Student: The target is a bacterial SDR family NAD(P)-dependent oxidoreductase.

Target sequence: MRKTWLITGCSSGLGGHIAAMAAARGDRVVATARDPALLQPLVRQFPENLRAVQLDVTKPASVAAAIAYAEREFGGLDVLVNNAGIGFIGAVEEAEPSEYRPDSR

Starting minibinder: MEFFVDLFGGNFSLFYKDKKGNIYRVFLEKASLEFIVEFLSNKEFAKEKIKEYYKKYPELVDIKKIEDFEAYIKVALKLKEN

This is the structural model for those sequences.
């Protein structure tokens, strides 16, 4: 079944590569950047299943709007890839012990 | 939403939410793009890697305590707020 992806930070580097790989597998991709004009090469490569959307991860309203776009355009959101400039989030999760554990299954 | 990935300085937090709402996390200091995309695309592959991870680190907990996947994502995205 085709999945719907929302990927932040797609204008260059890792985010753009993940977006291209997901789209090449036939999934639906909402590729995002602060300036979506930079994503036109990706849109041209995958015009059927990849869309370029503006998203600024520092602005919650922008994040909410991009999620809503994915739900309206593709009927839902299955995969979220956060690649845009959030190094502290990874460090916080790594440096602060977590009591989270899987359910007993 | 079933999968979330948080990328930081070459490190990867990969999250999977099952049908019951349990959230599982795999933390990787190194992963290929192919591994990440396969994890996010193939539920059985992801489940197997999650089992391997929690066998190695049995003290870890899911993130249910921060309410749900969407709430966690909002927190993760807001840490860069100016």
């Amino acid at each position: 079944m085709r999945k719907t992806w929302l990927i932040t930070g797609c204008s260059s580097g890792l985010g753009g590569h993940i977006a291209a790989m997901a789209a090449a597998r036939g999934d639906r991709v909402v590729a995002t950047a602060r300036d979506p004009a930079l994503l036109q090469p990706l849109v041209r490569q995958f015009p059927e299943n990849l869309r370029a959307v503006q998203l600024d991860v520092t602005k919650p309203a922008s994040v909410a709007a991009a999620i809503a776009y994915a739900e309206r355009e593709f009927g839902g959101l299955d995969v979220l890839v956060n690649n845009a400039g959030i190094g502290f989030i990874g460090a916080v999760e790594e440096a602060e012990p977590s009591e989270y554990r899987p359910d007993s299954r | 939403m079933e999968f979330f990935v948080d990328l930081f300085g070459g490190n990867f937090s990969l999250f999977y939410k099952d049908k019951k709402g349990n959230i599982y996390r795999v933390f990787l200091e190194k992963a290929s793009l192919e591994f990440i995309v396969e994890f996010l695309s193939n539920k059985e592959f992801a489940k197997e890697k999650i089992k391997e991870y929690y066998k190695k680190y049995p003290e870890l907990v899911d993130i249910k305590k921060i309410e749900d996947f969407e709430a966690y994502i909002k927190v993760a995205l807001k840490l860069k707020e100016n």

Tutor: Every structure and binding outcome here is predicted, not measured.

Student: Binder Phe27 has no steady contact, Ile73 rests against target Leu80, and Lys80 grazes target Gly85 through Phe88. Is binding enhanced by p.Phe27His, p.Ile73Leu and p.Lys80Tyr?

Tutor: No, predicted binding is diminished. No reliable bound arrangement emerges, so contacts cannot explain why.

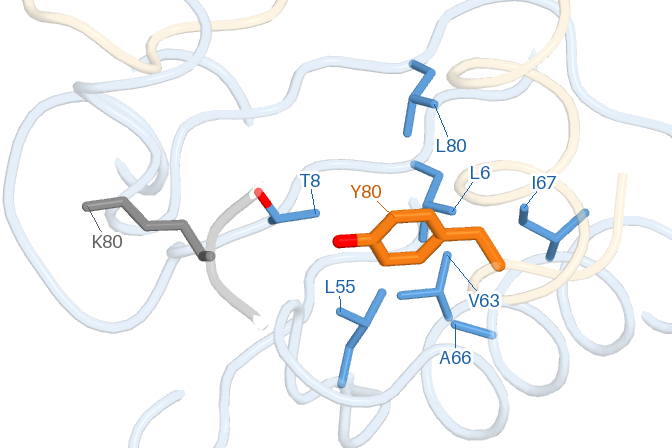
Binder p.Lys80Tyr is overlaid on the earlier pose near target Val63, Ile67 and Leu80 (old side chain gray, new orange, target blue). Here and below, any dashes link polar atoms that lie close in one sampled model; some don't hold up in repeat predictions, and the text doesn't count them.

Student: Binder Leu33 nestles among target Leu14, His17, Ile18 and Met21, while Glu34 and Ala76 brush target Met21 and Ile89, respectively. Are p.Leu33Phe, p.Glu34Ser and p.Ala76Val harmful or helpful?

Tutor: Very harmful, apparently, with no dependable complex predicted. Phenylalanine might crowd that helical patch, though its effect isn't isolated.

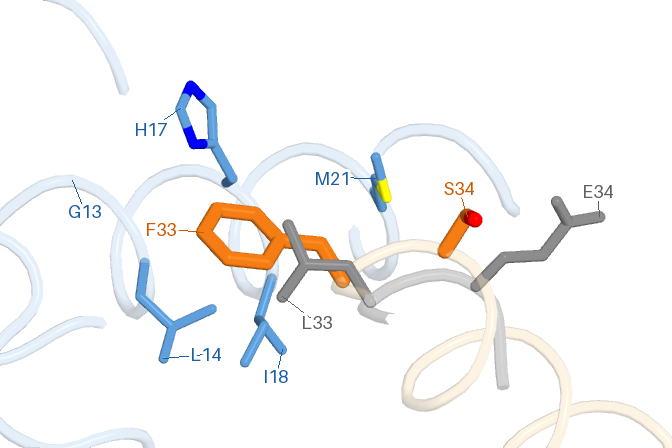
Binder p.Leu33Phe and p.Glu34Ser appear with target Leu14, His17, Ile18 and Met21.

Student: Binder Leu7, on the first strand, touches target Leu14 and Asn83 and pairs backbones with Asn82. Binder Leu60 lacks steady contacts, and Glu81 grazes target Thr58. Weaker or stronger with p.Leu7Ile, p.Leu60Asp and p.Glu81Ser?

Tutor: Stronger, as modelled, making this mutant the baseline. Ile7 keeps those contacts, Asp60 brushes target Pro97, Ser81 disengages, and a shift brings binder Tyr72 against target Ile89. Isoleucine's preference for strands may contribute.

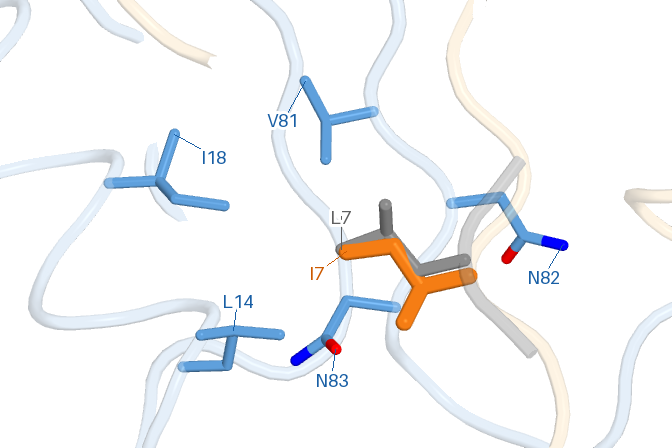
Binder p.Leu7Ile appears with target Leu14, Asn82 and Asn83.

Student: Binder Phe3 pairs backbones with target Asp78 and Leu80 and touches Val79. Binder Phe8 meets target Ile86 and Gly87, and Glu59 salt-bridges target Arg101. Do p.Phe3Asn, p.Phe8Ile and p.Glu59Asp make a poorer binder?

Tutor: Yes, a far poorer one is predicted, with uncertain placement. Losing aromatic bulk along the pairing strand may be responsible.

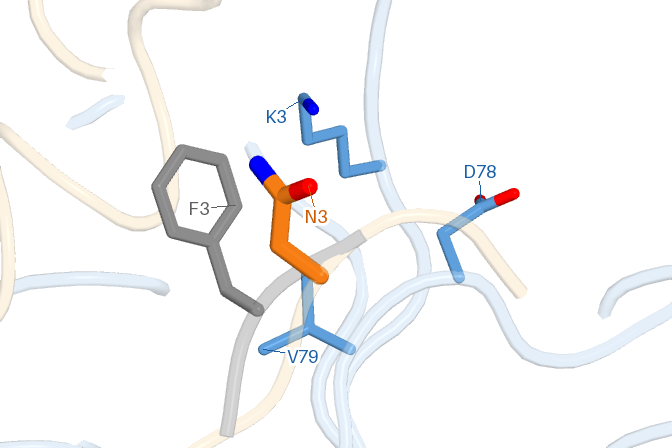
Binder p.Phe3Asn appears with target Lys3, Asp78 and Val79.

Student: Binder Phe27 lacks a steady partner, and Leu33 covers the target helix from Leu14 to Met21. Should p.Phe27Lys and p.Leu33Ile increase affinity?

Tutor: No change is expected, so the baseline stays. Ile33, similarly sized and hydrophobic, keeps the same partners. Target Arg25 trades a hydrogen bond from binder Ser41 for contact with binder Val37.

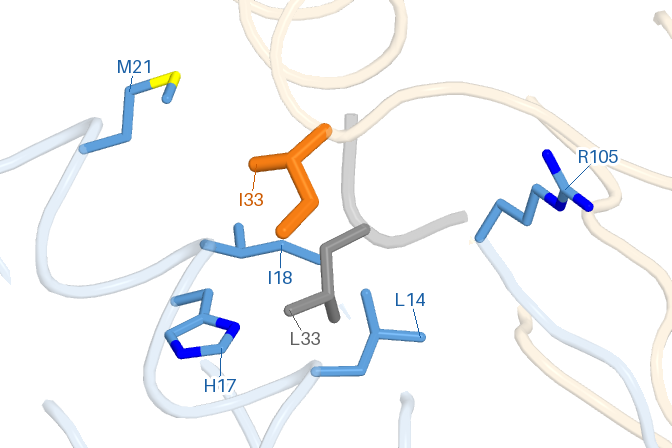
Binder p.Leu33Ile appears with target Leu14, His17, Ile18 and Met21.

Student: Binder Leu77, on the third helix, contacts target Val63, Leu80 and Asn82. Does the mutant combining p.Phe27Lys with p.Leu77Tyr bind less well?

Tutor: Yes, less well in the prediction. Tyr77 reaches target Val57 and hydrogen-bonds to Asn82, but leaves Val63 and Leu80. Since Lys27 was tolerated earlier, the bulky tyrosine is the likelier cause.

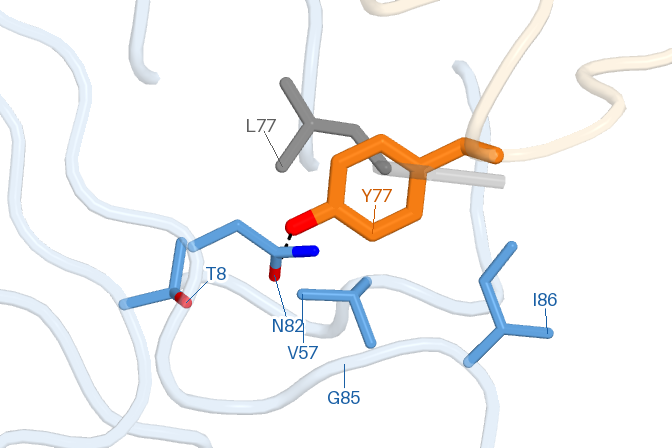
Binder p.Leu77Tyr appears with target Val57 and Asn82.

Student: Binder Val5 pairs backbones with target Leu80 and Asn82 and touches Val81. Binder Phe12 and Ile73 graze target Leu14 and Leu80, respectively. Is binding enhanced by p.Val5Ile, p.Phe12Ser and p.Ile73Phe?

Tutor: No, computed binding is diminished. Ile5 keeps its partners, Ser12 has none, and Phe73 presses against target Leu80. The binder shifts, losing packing against target Leu14, Met21 and Ile89, which may explain the decline.

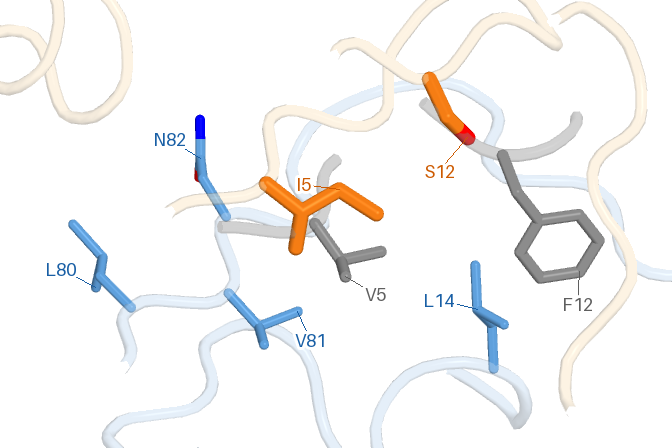
Binder p.Val5Ile and p.Phe12Ser appear with target Leu14 and Val81.

Student: Binder Tyr57 lacks steady contacts, Ala76 brushes target Asn82 and Phe88, and Leu77 meets target Val63, Leu80 and Asn82. Are p.Tyr57Phe, p.Ala76Glu and p.Leu77Met harmful or helpful?

Tutor: Very harmful, the prediction suggests, leaving no trustworthy pose. One possibility is that glutamate's charge fits poorly beside target Phe88.

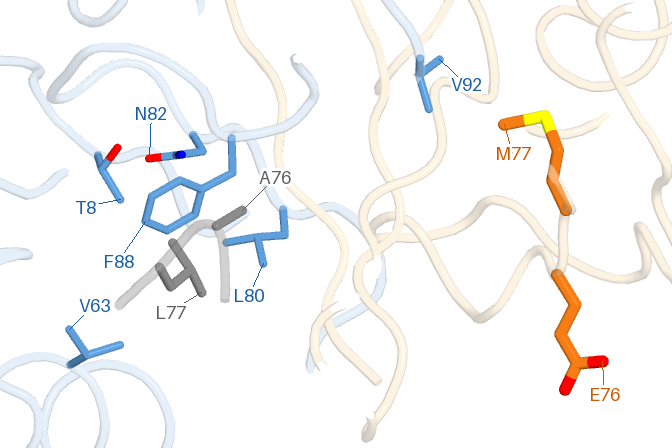
Binder p.Leu77Met and p.Ala76Glu are overlaid on the earlier pose near target Val63, Asn82 and Phe88.

Student: Binder Glu2 salt-bridges target Lys3 and pairs backbones with Asp78; binder Leu79 touches target Pro60 and Val63. Weaker or stronger with p.Glu2Tyr and p.Leu79Met?

Tutor: Much weaker, as modelled. Tyr2 only skims target Leu77 and Asp78, while Met79 meets target Val63 and Ile67. Hydrogen bonds to target Asn82 and Arg25 also disappear. Losing the charge pair plausibly loosens the adjoining strand.

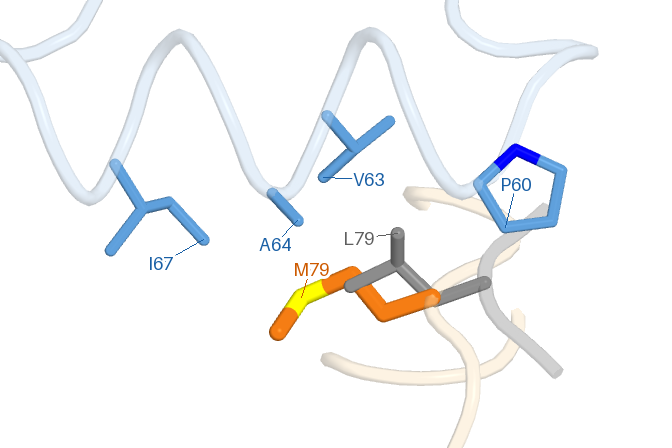
Binder p.Leu79Met appears with target Pro60, Val63 and Ile67.

Student: Binder Val5 lies against target Val81, while Phe27 has no steady partner. Do p.Val5Leu and p.Phe27Lys make a poorer binder?

Tutor: No, a better one is predicted, and it becomes the baseline. Leu5 keeps the strand contacts and Lys27 makes none. The binder shifts: Ile7 and Phe12 gain target Pro102, and Phe12 gains target Tyr100, while Ile7 leaves target Leu14 and Phe8 leaves target Ile86 and Gly87. Leucine's longer reach may encourage this, but neither substitution appears alone.

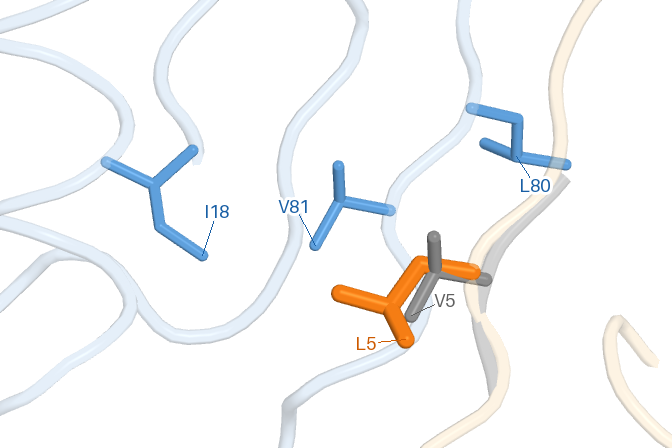
Binder p.Val5Leu appears with target Ile18, Leu80 and Val81.

Student: Binder Ile7 now touches target Asn83, Ile86, Phe88 and Pro102; Phe12 covers target Leu14, Tyr100 and Pro102; Leu40 meets target Trp5 and Val79. Should p.Ile7Thr, p.Phe12Thr and p.Leu40Ile increase affinity?

Tutor: No; a large decrease is expected. Ile40 keeps its partners and Thr7 hydrogen-bonds to target Asn82 and Asn83, but Thr12 disengages. The new bonds probably cannot repay the lost hydrophobic packing.

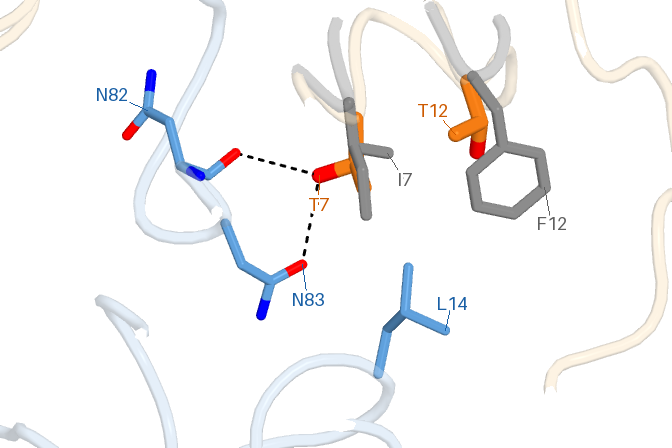
Binder p.Ile7Thr and p.Phe12Thr appear with target Leu14, Asn82 and Asn83.

Student: In the binder's loops, Gly9 grazes target Ser104, Gly10 skims target Pro102 through Ser104, and Ala31 pairs backbones with target Tyr100. Does the mutant with p.Gly9Asp, p.Gly10His and p.Ala31Glu bind less well?

Tutor: Yes, less well by prediction. All three lose their contacts, and binder Ile7 and Phe12 release target Pro102. The glycines may permit a turn that larger residues resist.

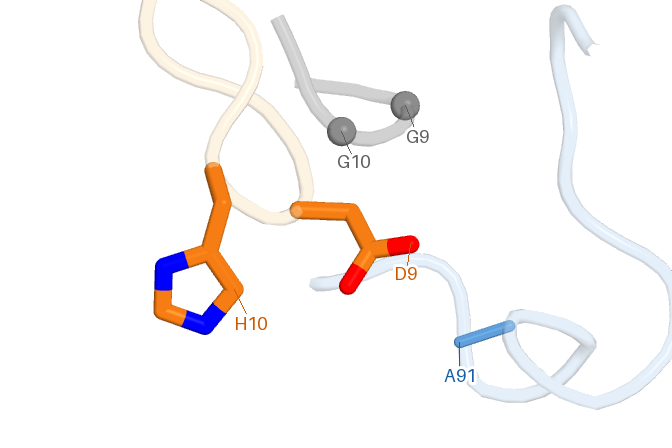
Binder p.Gly10His and p.Gly9Asp appear with target Ala91.

Student: Binder Asp6 hydrogen-bonds to target Asn82, while Ile50, on the second helix, lacks steady contacts. Is binding enhanced by p.Asp6Gln and p.Ile50Val?

Tutor: No, modelled binding is diminished. Gln6 keeps that bond and adds packing, so local contacts don't explain it. Elsewhere, binder Lys30 loses its salt bridge to target Glu99, and Val37 leaves target Ile18.

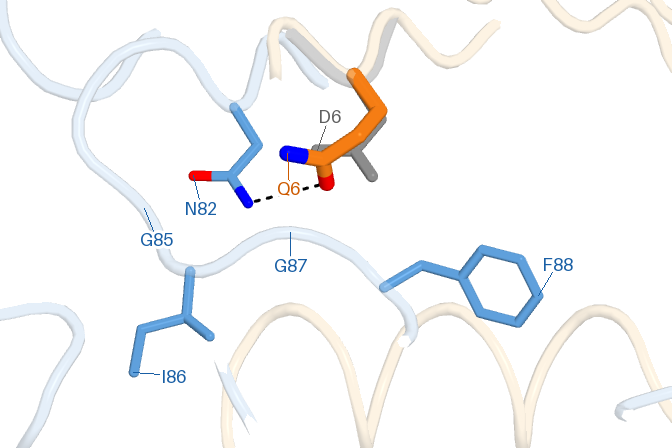
Binder p.Asp6Gln appears with target Asn82, Ile86 and Phe88.

Student: Binder Phe3 and Leu40 share target Val79, Leu40 also touches target Trp5, and Ile36 meets target Leu14 and Ile18. Are p.Phe3Leu, p.Ile36Val and p.Leu40Asn harmful or helpful?

Tutor: Very harmful, apparently: no convincing complex is predicted. Shrinking two hydrophobic side chains and making another polar probably undermines this nonpolar patch.

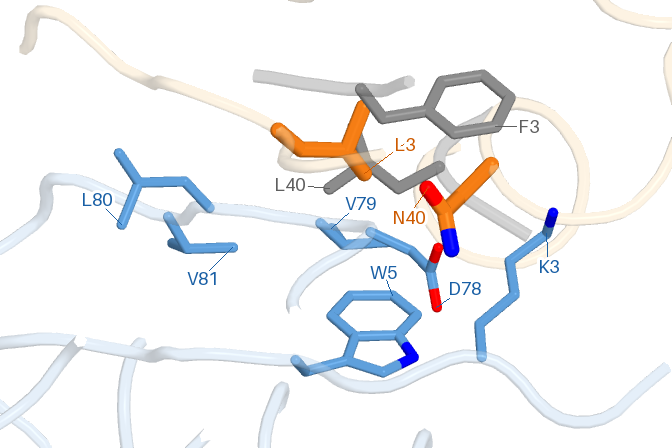
Binder p.Phe3Leu and p.Leu40Asn are overlaid on the earlier pose near target Trp5 and Val79.

Student: Binder Leu79 touches target Val63 and Ile67, while Lys80 has no steady partner. Weaker or stronger with p.Leu79Asp and p.Lys80Tyr?

Tutor: Neither, as computed, so the baseline stays. Neither new residue engages the target, suggesting Leu79's packing is dispensable here.

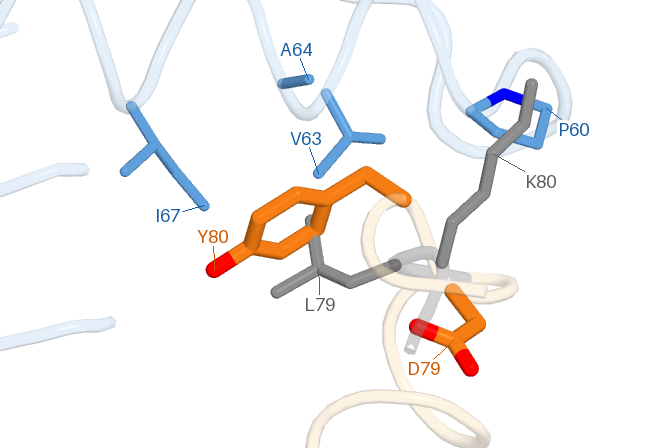
Binder p.Lys80Tyr and p.Leu79Asp appear with target Pro60, Val63 and Ile67.

Student: Binder Ser13 lacks steady contacts, Leu77 touches target Leu80 and Asn82, and Lys78 brushes target Pro60. Do p.Ser13Phe, p.Leu77Ile and p.Lys78Leu make a poorer binder?

Tutor: No, a better one is predicted, and it becomes the baseline. Ile77 adds target Val57 and Val63, Leu78 settles against target Pro60, and Phe13 stays unengaged. Binder Lys80 and Ser81 hydrogen-bond to the target backbone at Asn82 and Val57, respectively, although Ile7 loses its backbone bond. Closer hydrophobic packing by the third helix is a plausible reason.

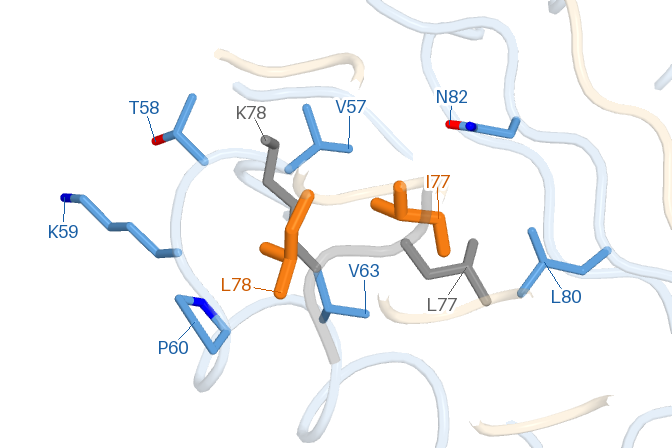
Binder p.Leu77Ile and p.Lys78Leu appear with target Val57, Pro60 and Val63.

Student: Binder Leu5 touches target Val81, Glu34 grazes target Met21, and Ile77 meets target Val57, Val63, Leu80 and Asn82. Should p.Leu5Met, p.Glu34Arg and p.Ile77Val increase affinity?

Tutor: No; a decrease is expected. Met5 adds target Ile18 and Arg34 still grazes Met21, but Val77 loses target Leu80. The shifted binder also gives up packing against target Tyr100 and Pro102, and these losses may outweigh the gains.

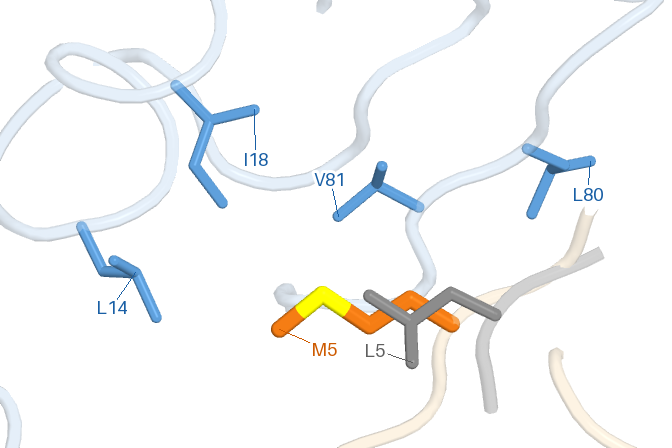
Binder p.Leu5Met appears with target Ile18 and Val81.

Student: Which design is best overall?

Tutor: The one carrying p.Val5Leu, p.Leu7Ile, p.Ser13Phe, p.Phe27Lys, p.Leu60Asp, p.Leu77Ile, p.Lys78Leu and p.Glu81Ser. It is predicted to bind far better than the start, with a confidently modelled interface.

Its sequence: MEFFLDIFGGNFFLFYKDKKGNIYRVKLEKASLEFIVEFLSNKEFAKEKIKEYYKKYPEDVDIKKIEDFEAYIKVAILLKSN

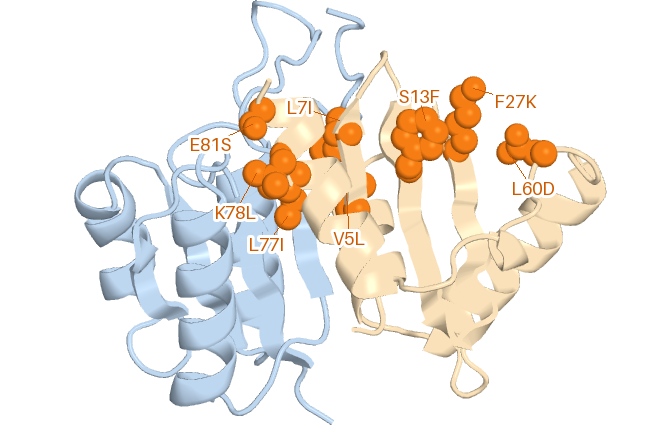
The final complex shows the target in pale blue, the binder in pale orange and the changed side chains as orange spheres.

Student: What does this target want from a binder?

Tutor: The predictions favor a strand paired along target Asp78 to Asn82, with hydrophobic side chains at binder positions 3, 5 and 7, glutamate at 2 facing target Lys3, and aspartate at 6 facing target Asn82. They also favor binder Phe12 against target Tyr100 and Pro102.

On one flank, aliphatic residues at binder positions 33, 36, 37 and 40 cover target Trp5, Ile18 and Met21. On the other, binder Ile77 and Leu78 fit target Val57, Pro60 and Val63.

The predictions disfavor polar replacements at binder positions 3, 7, 12 and 40, aromatic rings at 33 and 77, and replacing Glu2 or the glycines at 9 and 10. Because the substitutions come in groups, each preference remains an inference.